The target is a bacterial toxin of the BrnT family.

Target sequence: MKFTWHEEKRQSNLRKHGLDFAEAPHVFSGGTFTFEDIRFDYGEQRFVTVGLLDDGVVIIVHTETAEETRIISMRRANKHEQGLYFKIQKHLWMNTRK

Starting minibinder sequence: MNVEITIRVGNDERVLRFEVPPEHADEGLPDRLADEAILAALVEFPELTRGAGPNLRARAPIEIEEDGSNIRITIRLRTPNGDVADIEVLVRN

Here is the predicted structure of the unmutated complex.
Amino acid sequence: MKFTWHEEKRQSNLRKHGLDFAEAPHVFSGGTFTFEDIRFDYGEQRFVTVGLLDDGVVIIVHTETAEETRIISMRRANKHEQGLYFKIQKHLWMNTRK
Amino acid sequence: MNVEITIRVGNDERVLRFEVPPEHADEGLPDRLADEAILAALVEFPELTRGAGPNLRARAPIEIEEDGSNIRITIRLRTPNGDVADIEVLVRN
């Protein structure tokens, strides 16, 4: 899987949110929730992935093909979103133990 | 701003209410509320995750309508097991 981005978007996101797109592969290697964000959108499907970076929860907007994941934005989850993520992960772990 | 999230799965319904401070009401708020509502649905209705592995993938058609400071978000969340949650987010200033 190849991770790509527009460099100007990477720099803008780093200034705005303090998160570097280059760290996104680490998020995708862990436990994730991904949903297809089906809105009025031109030319491509968008996805939202919620996962972990270091010890914090992050939310990534991206596109994907079979070969490529293009990062559009990356932000930190607020406290409420982080709590929800961990509750969902607990349920998913219980599913795998059955 | 006052937020109300209504989540319906089959005949069951949950309503969540909270406030967003004005300093957090930037142009990205509708997107963040849509994301939060989807996560809340998965917490309120754990059965939506049944049969899923450690990496849950779902589909979520999202419609956002804005009228001044009022926002309506409509989401139909479909999980891989075929379950559906209908979610509505209402924001009033």

All structures and binding effects described here are computed predictions, not experimental measurements.

Round 1 makes the swap E36R in the binder's helix, where Glu36 packs against and hydrogen-bonds to target His80 while lying near target Glu81. The swap is predicted to be advantageous, and the variant becomes the running best. Arg36 keeps the packing without the hydrogen bond, and binder Ile62 gains contact with target Asp37. Relief of repulsion between the glutamates is the likely benefit.

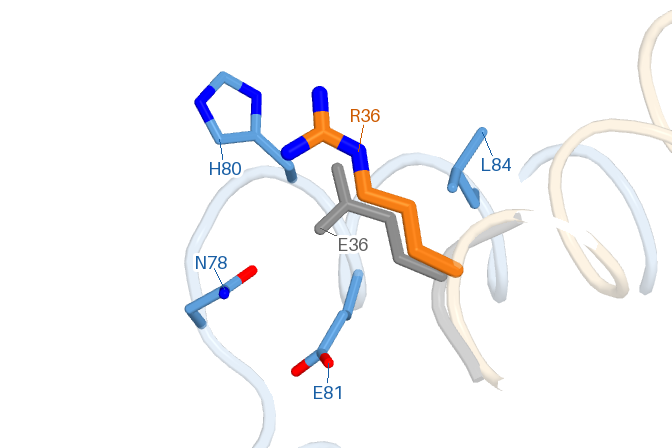
E36R, with the old side chain in gray, the new one in orange, and target Asn78, His80, Glu81 and Leu84 in blue. These views use one predicted model apiece and draw its polar contacts as dashes; the text follows the consensus of the predictions, so the two can differ.

Round 2 tries A58L in the binder's third strand, where Ala58 forms backbone hydrogen bonds with target Thr34 and Glu36. The variant is predicted to bind worse and is dropped. Leu58 keeps those bonds and reaches target Phe35, but binder Ala60 and Ile62 lose their backbone bonds to target Ile38. The added bulk may disturb strand pairing farther along.

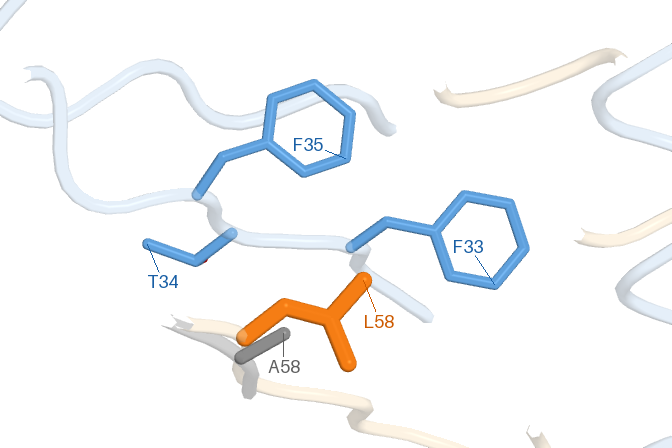
A58L beside target Phe33, Thr34 and Phe35.

In round 3, L42K replaces a helix leucine that rests against target Ile88. This is predicted to be severely damaging, so Leu42 stays. The variant cannot be placed reliably on the target, leaving its contacts unknown. Burying a charge against this nonpolar surface would probably be costly.

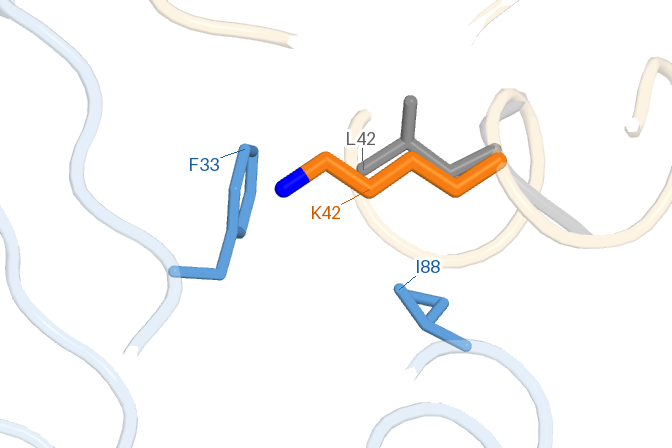
L42K, superimposed on the earlier design's pose, with target Phe33 and Ile88.

Round 4 introduces N55Q at the start of the third strand, where Asn55 hydrogen-bonds to the backbone and side chain of target Thr32. Predicted to stabilize the complex, the swap joins the running best. Gln55 bonds instead to the backbone of target Phe28 and Gly30, which its extra length presumably brings within reach. Elsewhere, binder Leu39 gains contact with target Glu81, while binder Ala60 loses its bond to target Ile38.

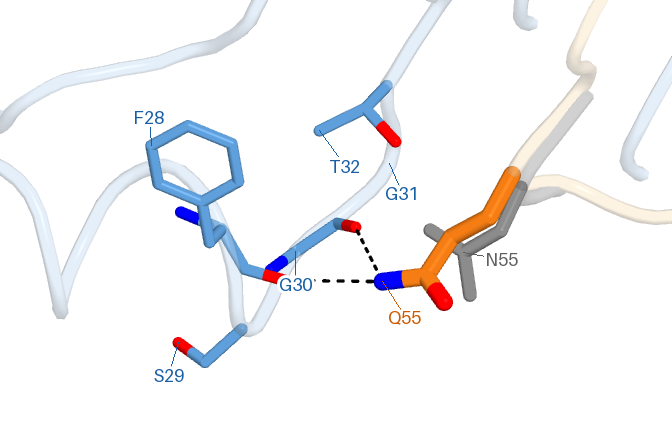
N55Q with the target segment from Phe28 to Thr32.

Round 5 tests L42I, with binder Leu42 now touching target Phe33 as well as Ile88. The swap is predicted to be tolerated without clear gain and is not kept. Ile42 touches the same residues, suggesting that nonpolar character matters more here than exact branching.

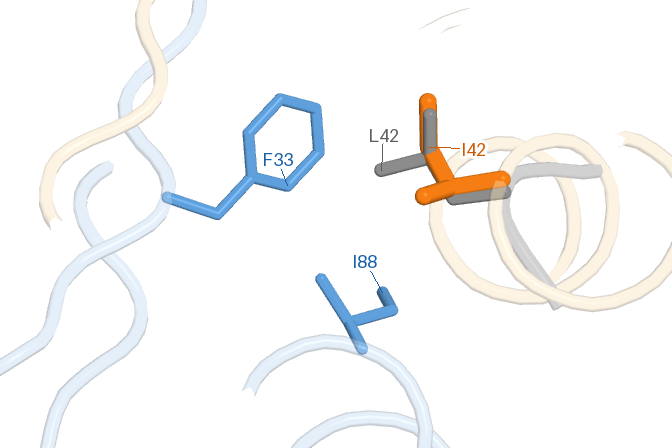
L42I next to target Phe33 and Ile88.

Round 6 applies A58P to the strand alanine, which now contacts target Phe33 besides pairing with target Thr34 and Glu36. The change is expected to hurt greatly and is discarded. Pro58 touches target Phe35 instead of Phe33 and loses the Thr34 bond, while binder Gln55 and Leu56 lose bonds to target Phe28 and Thr32, respectively. Proline has no amide hydrogen to donate, which probably loosens this stretch of pairing.

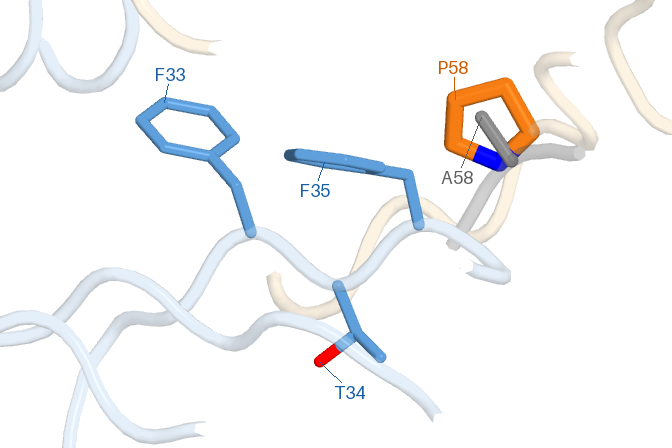
A58P alongside target Phe33, Thr34 and Phe35.

Round 7 combines P61L+D67E in the third strand. Binder Pro61 lies against target Ile38, whereas binder Asp67 has no lasting target contact. The variant is predicted to bind better, and both swaps carry forward. Leu61 still touches Ile38, Glu67 remains unengaged, and binder Ala60 regains its backbone bond to Ile38. Removing proline may let the strand pair more regularly, although neither swap is tested alone.

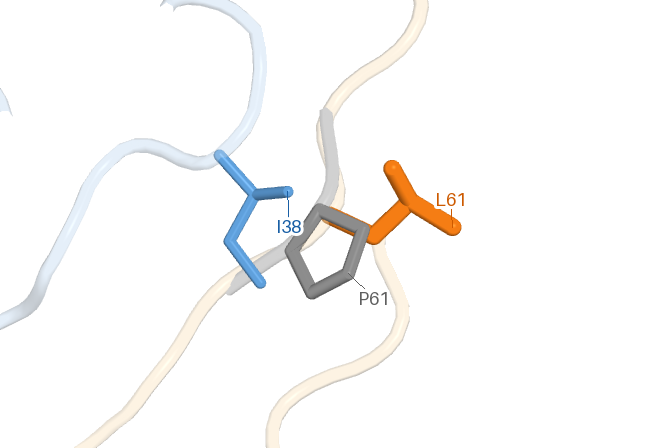
P61L with target Ile38.

In round 8, S69D alters a binder loop serine with no persistent partner on the target. Predicted binding is essentially unchanged, and the running best stands. Asp69 finds no partner either, which probably explains the indifference.

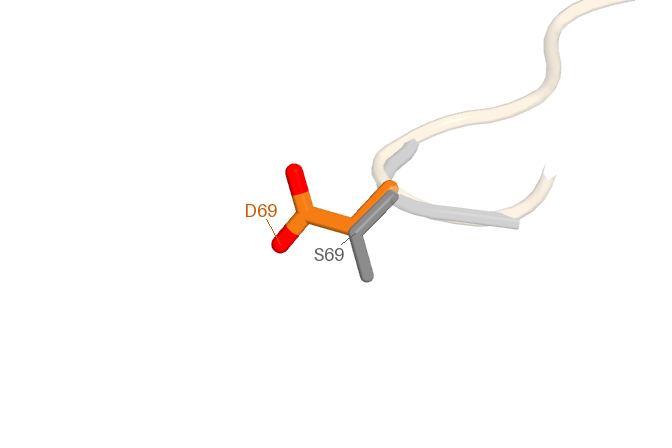
S69D, with no target residue near enough to draw.

Round 9 makes H24N in another binder loop, where His24 does not consistently touch the target. The swap is expected neither to help nor to hurt and is left out. Asn24 likewise stays off the interface.

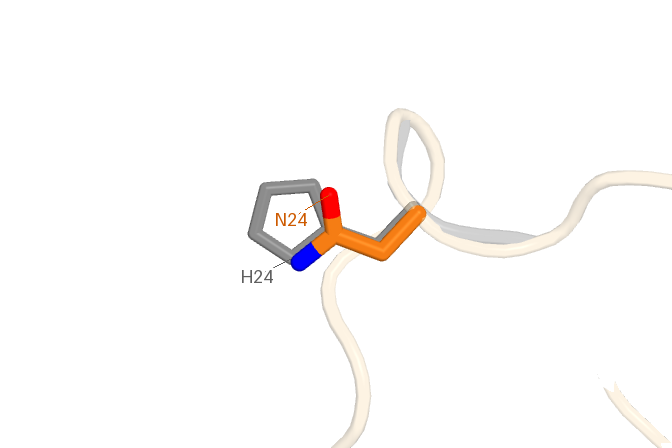
H24N, with no target residue within drawing range.

Round 10 places L39P in the helix, where Leu39 nestles among target Phe33, Glu81, Leu84 and Ile88. It is predicted to destabilize the complex strongly and is rejected. Pro39 retains only Phe33 and Leu84, and binder Ala58 and Ala60 lose their packing against target Phe33 and Phe35, respectively. Proline probably both underfills the site and distorts the helix.

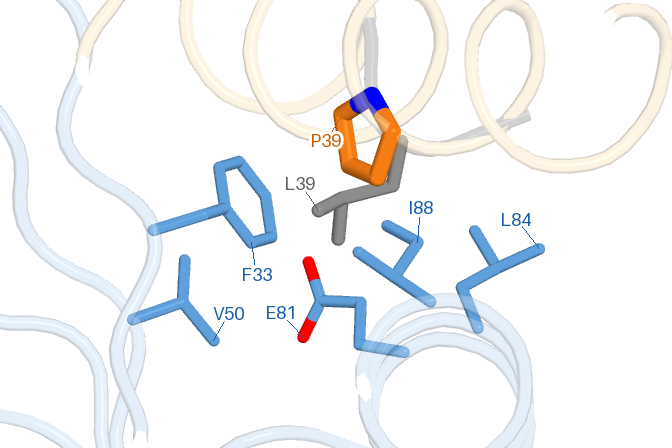
L39P among target Phe33, Val50, Glu81, Leu84 and Ile88.

Round 11 pairs R57A+A60H in the third strand. Binder Arg57 leans on target Thr34 and forms a salt bridge with target Glu64, while binder Ala60 touches target Phe35 and pairs with the backbone of target Glu36 and Ile38. This variant is predicted to bind far worse and is set aside. Ala57 only grazes Thr34, whereas His60 keeps the alanine's contacts, reaches target Asp37 and adds a hydrogen bond to the Glu36 backbone. The lost salt bridge is a plausible cause, but the effects of the swaps cannot be separated.

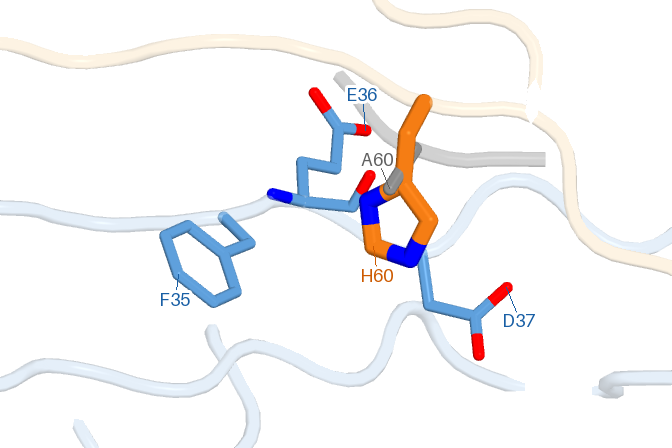
A60H near target Phe35, Glu36 and Asp37.

In round 12, A58V changes the binder alanine that touches target Phe33 and pairs with target Thr34 and Glu36. The swap is predicted to be damaging, so alanine remains. Val58 preserves the backbone bonds but trades Phe33 for target Phe35. Although valine generally suits strands, it may, like leucine, be too large here.

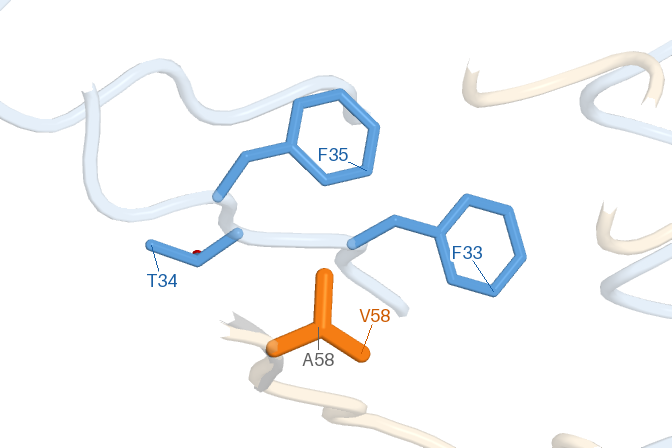
A58V with target Phe33, Thr34 and Phe35.

Round 13 introduces V9H+D35T. Val9, in the binder's first strand, has no regular target contact, while Asp35, in its helix, forms a salt bridge with target Arg75 but sits close to target Glu81. Together the swaps are expected to help, and both enter the running best. His9 stays off the interface, and Thr35 gives up the salt bridge and packs against target Phe35. Less repulsion and added packing may outweigh the lost bridge, though a contribution from His9 cannot be excluded.

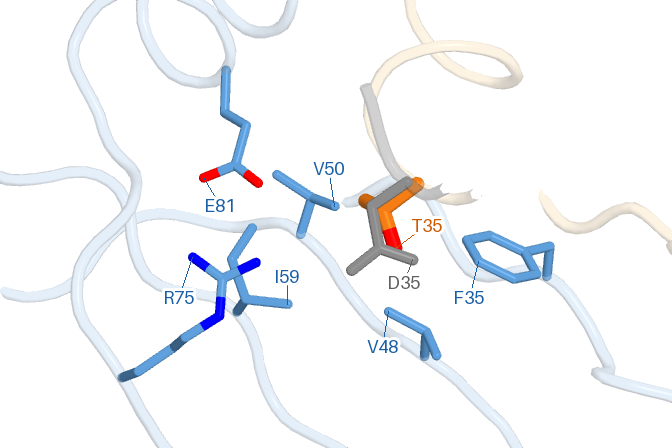
D35T amid target Phe35, Val48, Val50, Ile59, Arg75 and Glu81.

Round 14 tries R36F on the helix arginine that lies against target His80. It is predicted to be tolerated, with binding about the same, and Arg36 is retained. Phe36 touches target His80 and Leu84. That a neutral ring does as well suggests the earlier gain at this position comes from removing a negative charge more than from adding a positive one.

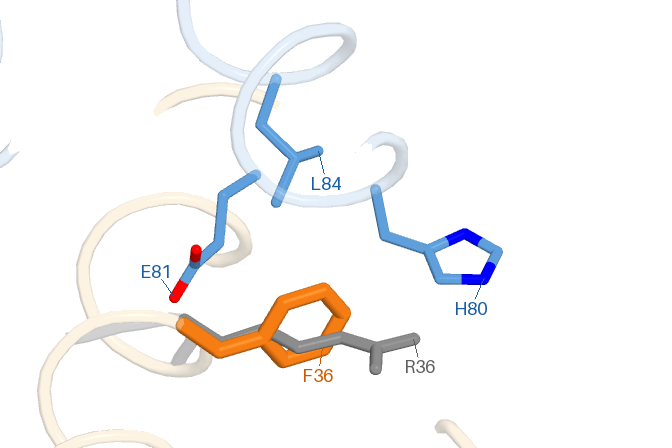
R36F beside target His80, Glu81 and Leu84.

Round 15 combines A58F+A60H. These binder alanines touch target Phe33 and Phe35, respectively, and together pair with the backbone of target Thr34, Glu36 and Ile38. The combination is predicted to destabilize the complex and is not adopted. Phe58 keeps its backbone bonds but moves its packing to Phe35. His60 touches target Phe35 and Asp37 and hydrogen-bonds to the Glu36 backbone, yet loses its own backbone pairing. Binder Ile38 and Leu39 also part from target Phe33. Crowding seems likely, though neither swap can be blamed alone.

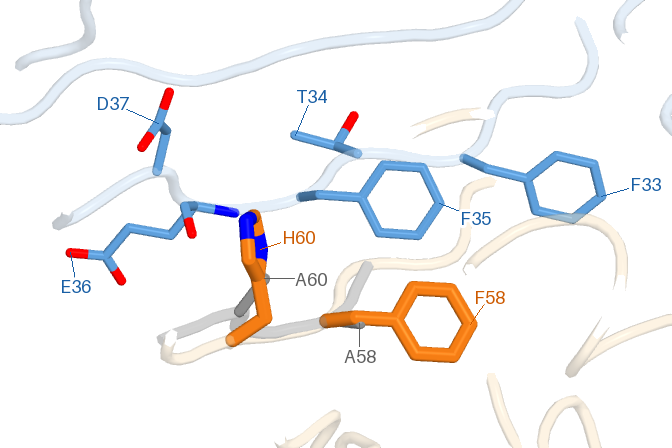
A58F+A60H along the target strand from Phe33 to Asp37.

Round 16 makes L39A+A60L. Binder Leu39 contacts target Phe33, Glu81, Leu84 and Ile88, and binder Ala60 touches target Phe35 while pairing with target Glu36 and Ile38. Much worse binding is predicted, and the running best is unchanged. Ala39 reaches only Leu84, while Leu60 keeps the alanine's contacts and adds target Asp37. The salt bridge from binder Asp31 to target Arg39 disappears, as does the packing of binder Ile38 and Ala58 against target Phe33. An underfilled site at position 39 would agree with the proline result, but bulk at position 60 may also contribute.

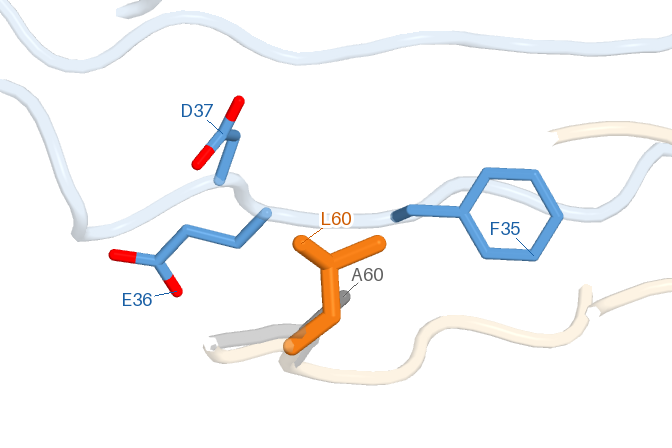
A60L next to target Phe35, Glu36 and Asp37.

The best design overall carries V9H+D35T+E36R+N55Q+P61L+D67E. It is predicted to bind far better than the starting design, and its interface is modelled with confidence.

Final sequence: MNVEITIRHGNDERVLRFEVPPEHADEGLPDRLATRAILAALVEFPELTRGAGPQLRARALIEIEEEGSNIRITIRLRTPNGDVADIEVLVRN

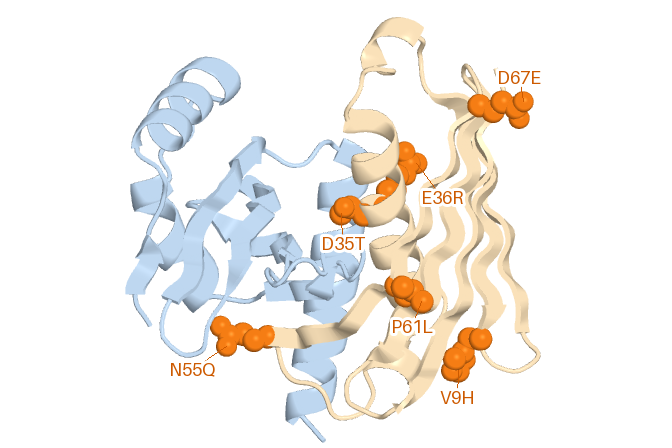
The whole final complex, with the target in pale blue, the binder in pale orange, and side chains that differ from the start as orange spheres.

Against this target, the predictions favor a binder that pairs a strand with the target backbone from Thr32 to Ile38 and covers the adjoining nonpolar surface with a helix. In the helix, binder Ile38, Leu39, Leu42 and Val43 together cover target Phe33, Phe35, Leu84 and Ile88. Leucine is favored at position 39, and either leucine or isoleucine at 42. Near target Glu81, the better designs have no acid at binder positions 35 and 36. Arginine and phenylalanine serve about equally at 36, while threonine at 35 is supported only as part of a double swap.

In the strand, binder Leu56, Ala58 and Ala60 supply the backbone pairing. The predictions favor glutamine's reach at 55 and alanine's small size at 58. On the weaker evidence of combined swaps, they also favor alanine at 60, leucine at 61, and arginine at 57 for its salt bridge to target Glu64. They disfavor lysine at 42, larger side chains at 58, and proline at 39 or 58, and they show little effect from the swaps tried in loops away from the interface.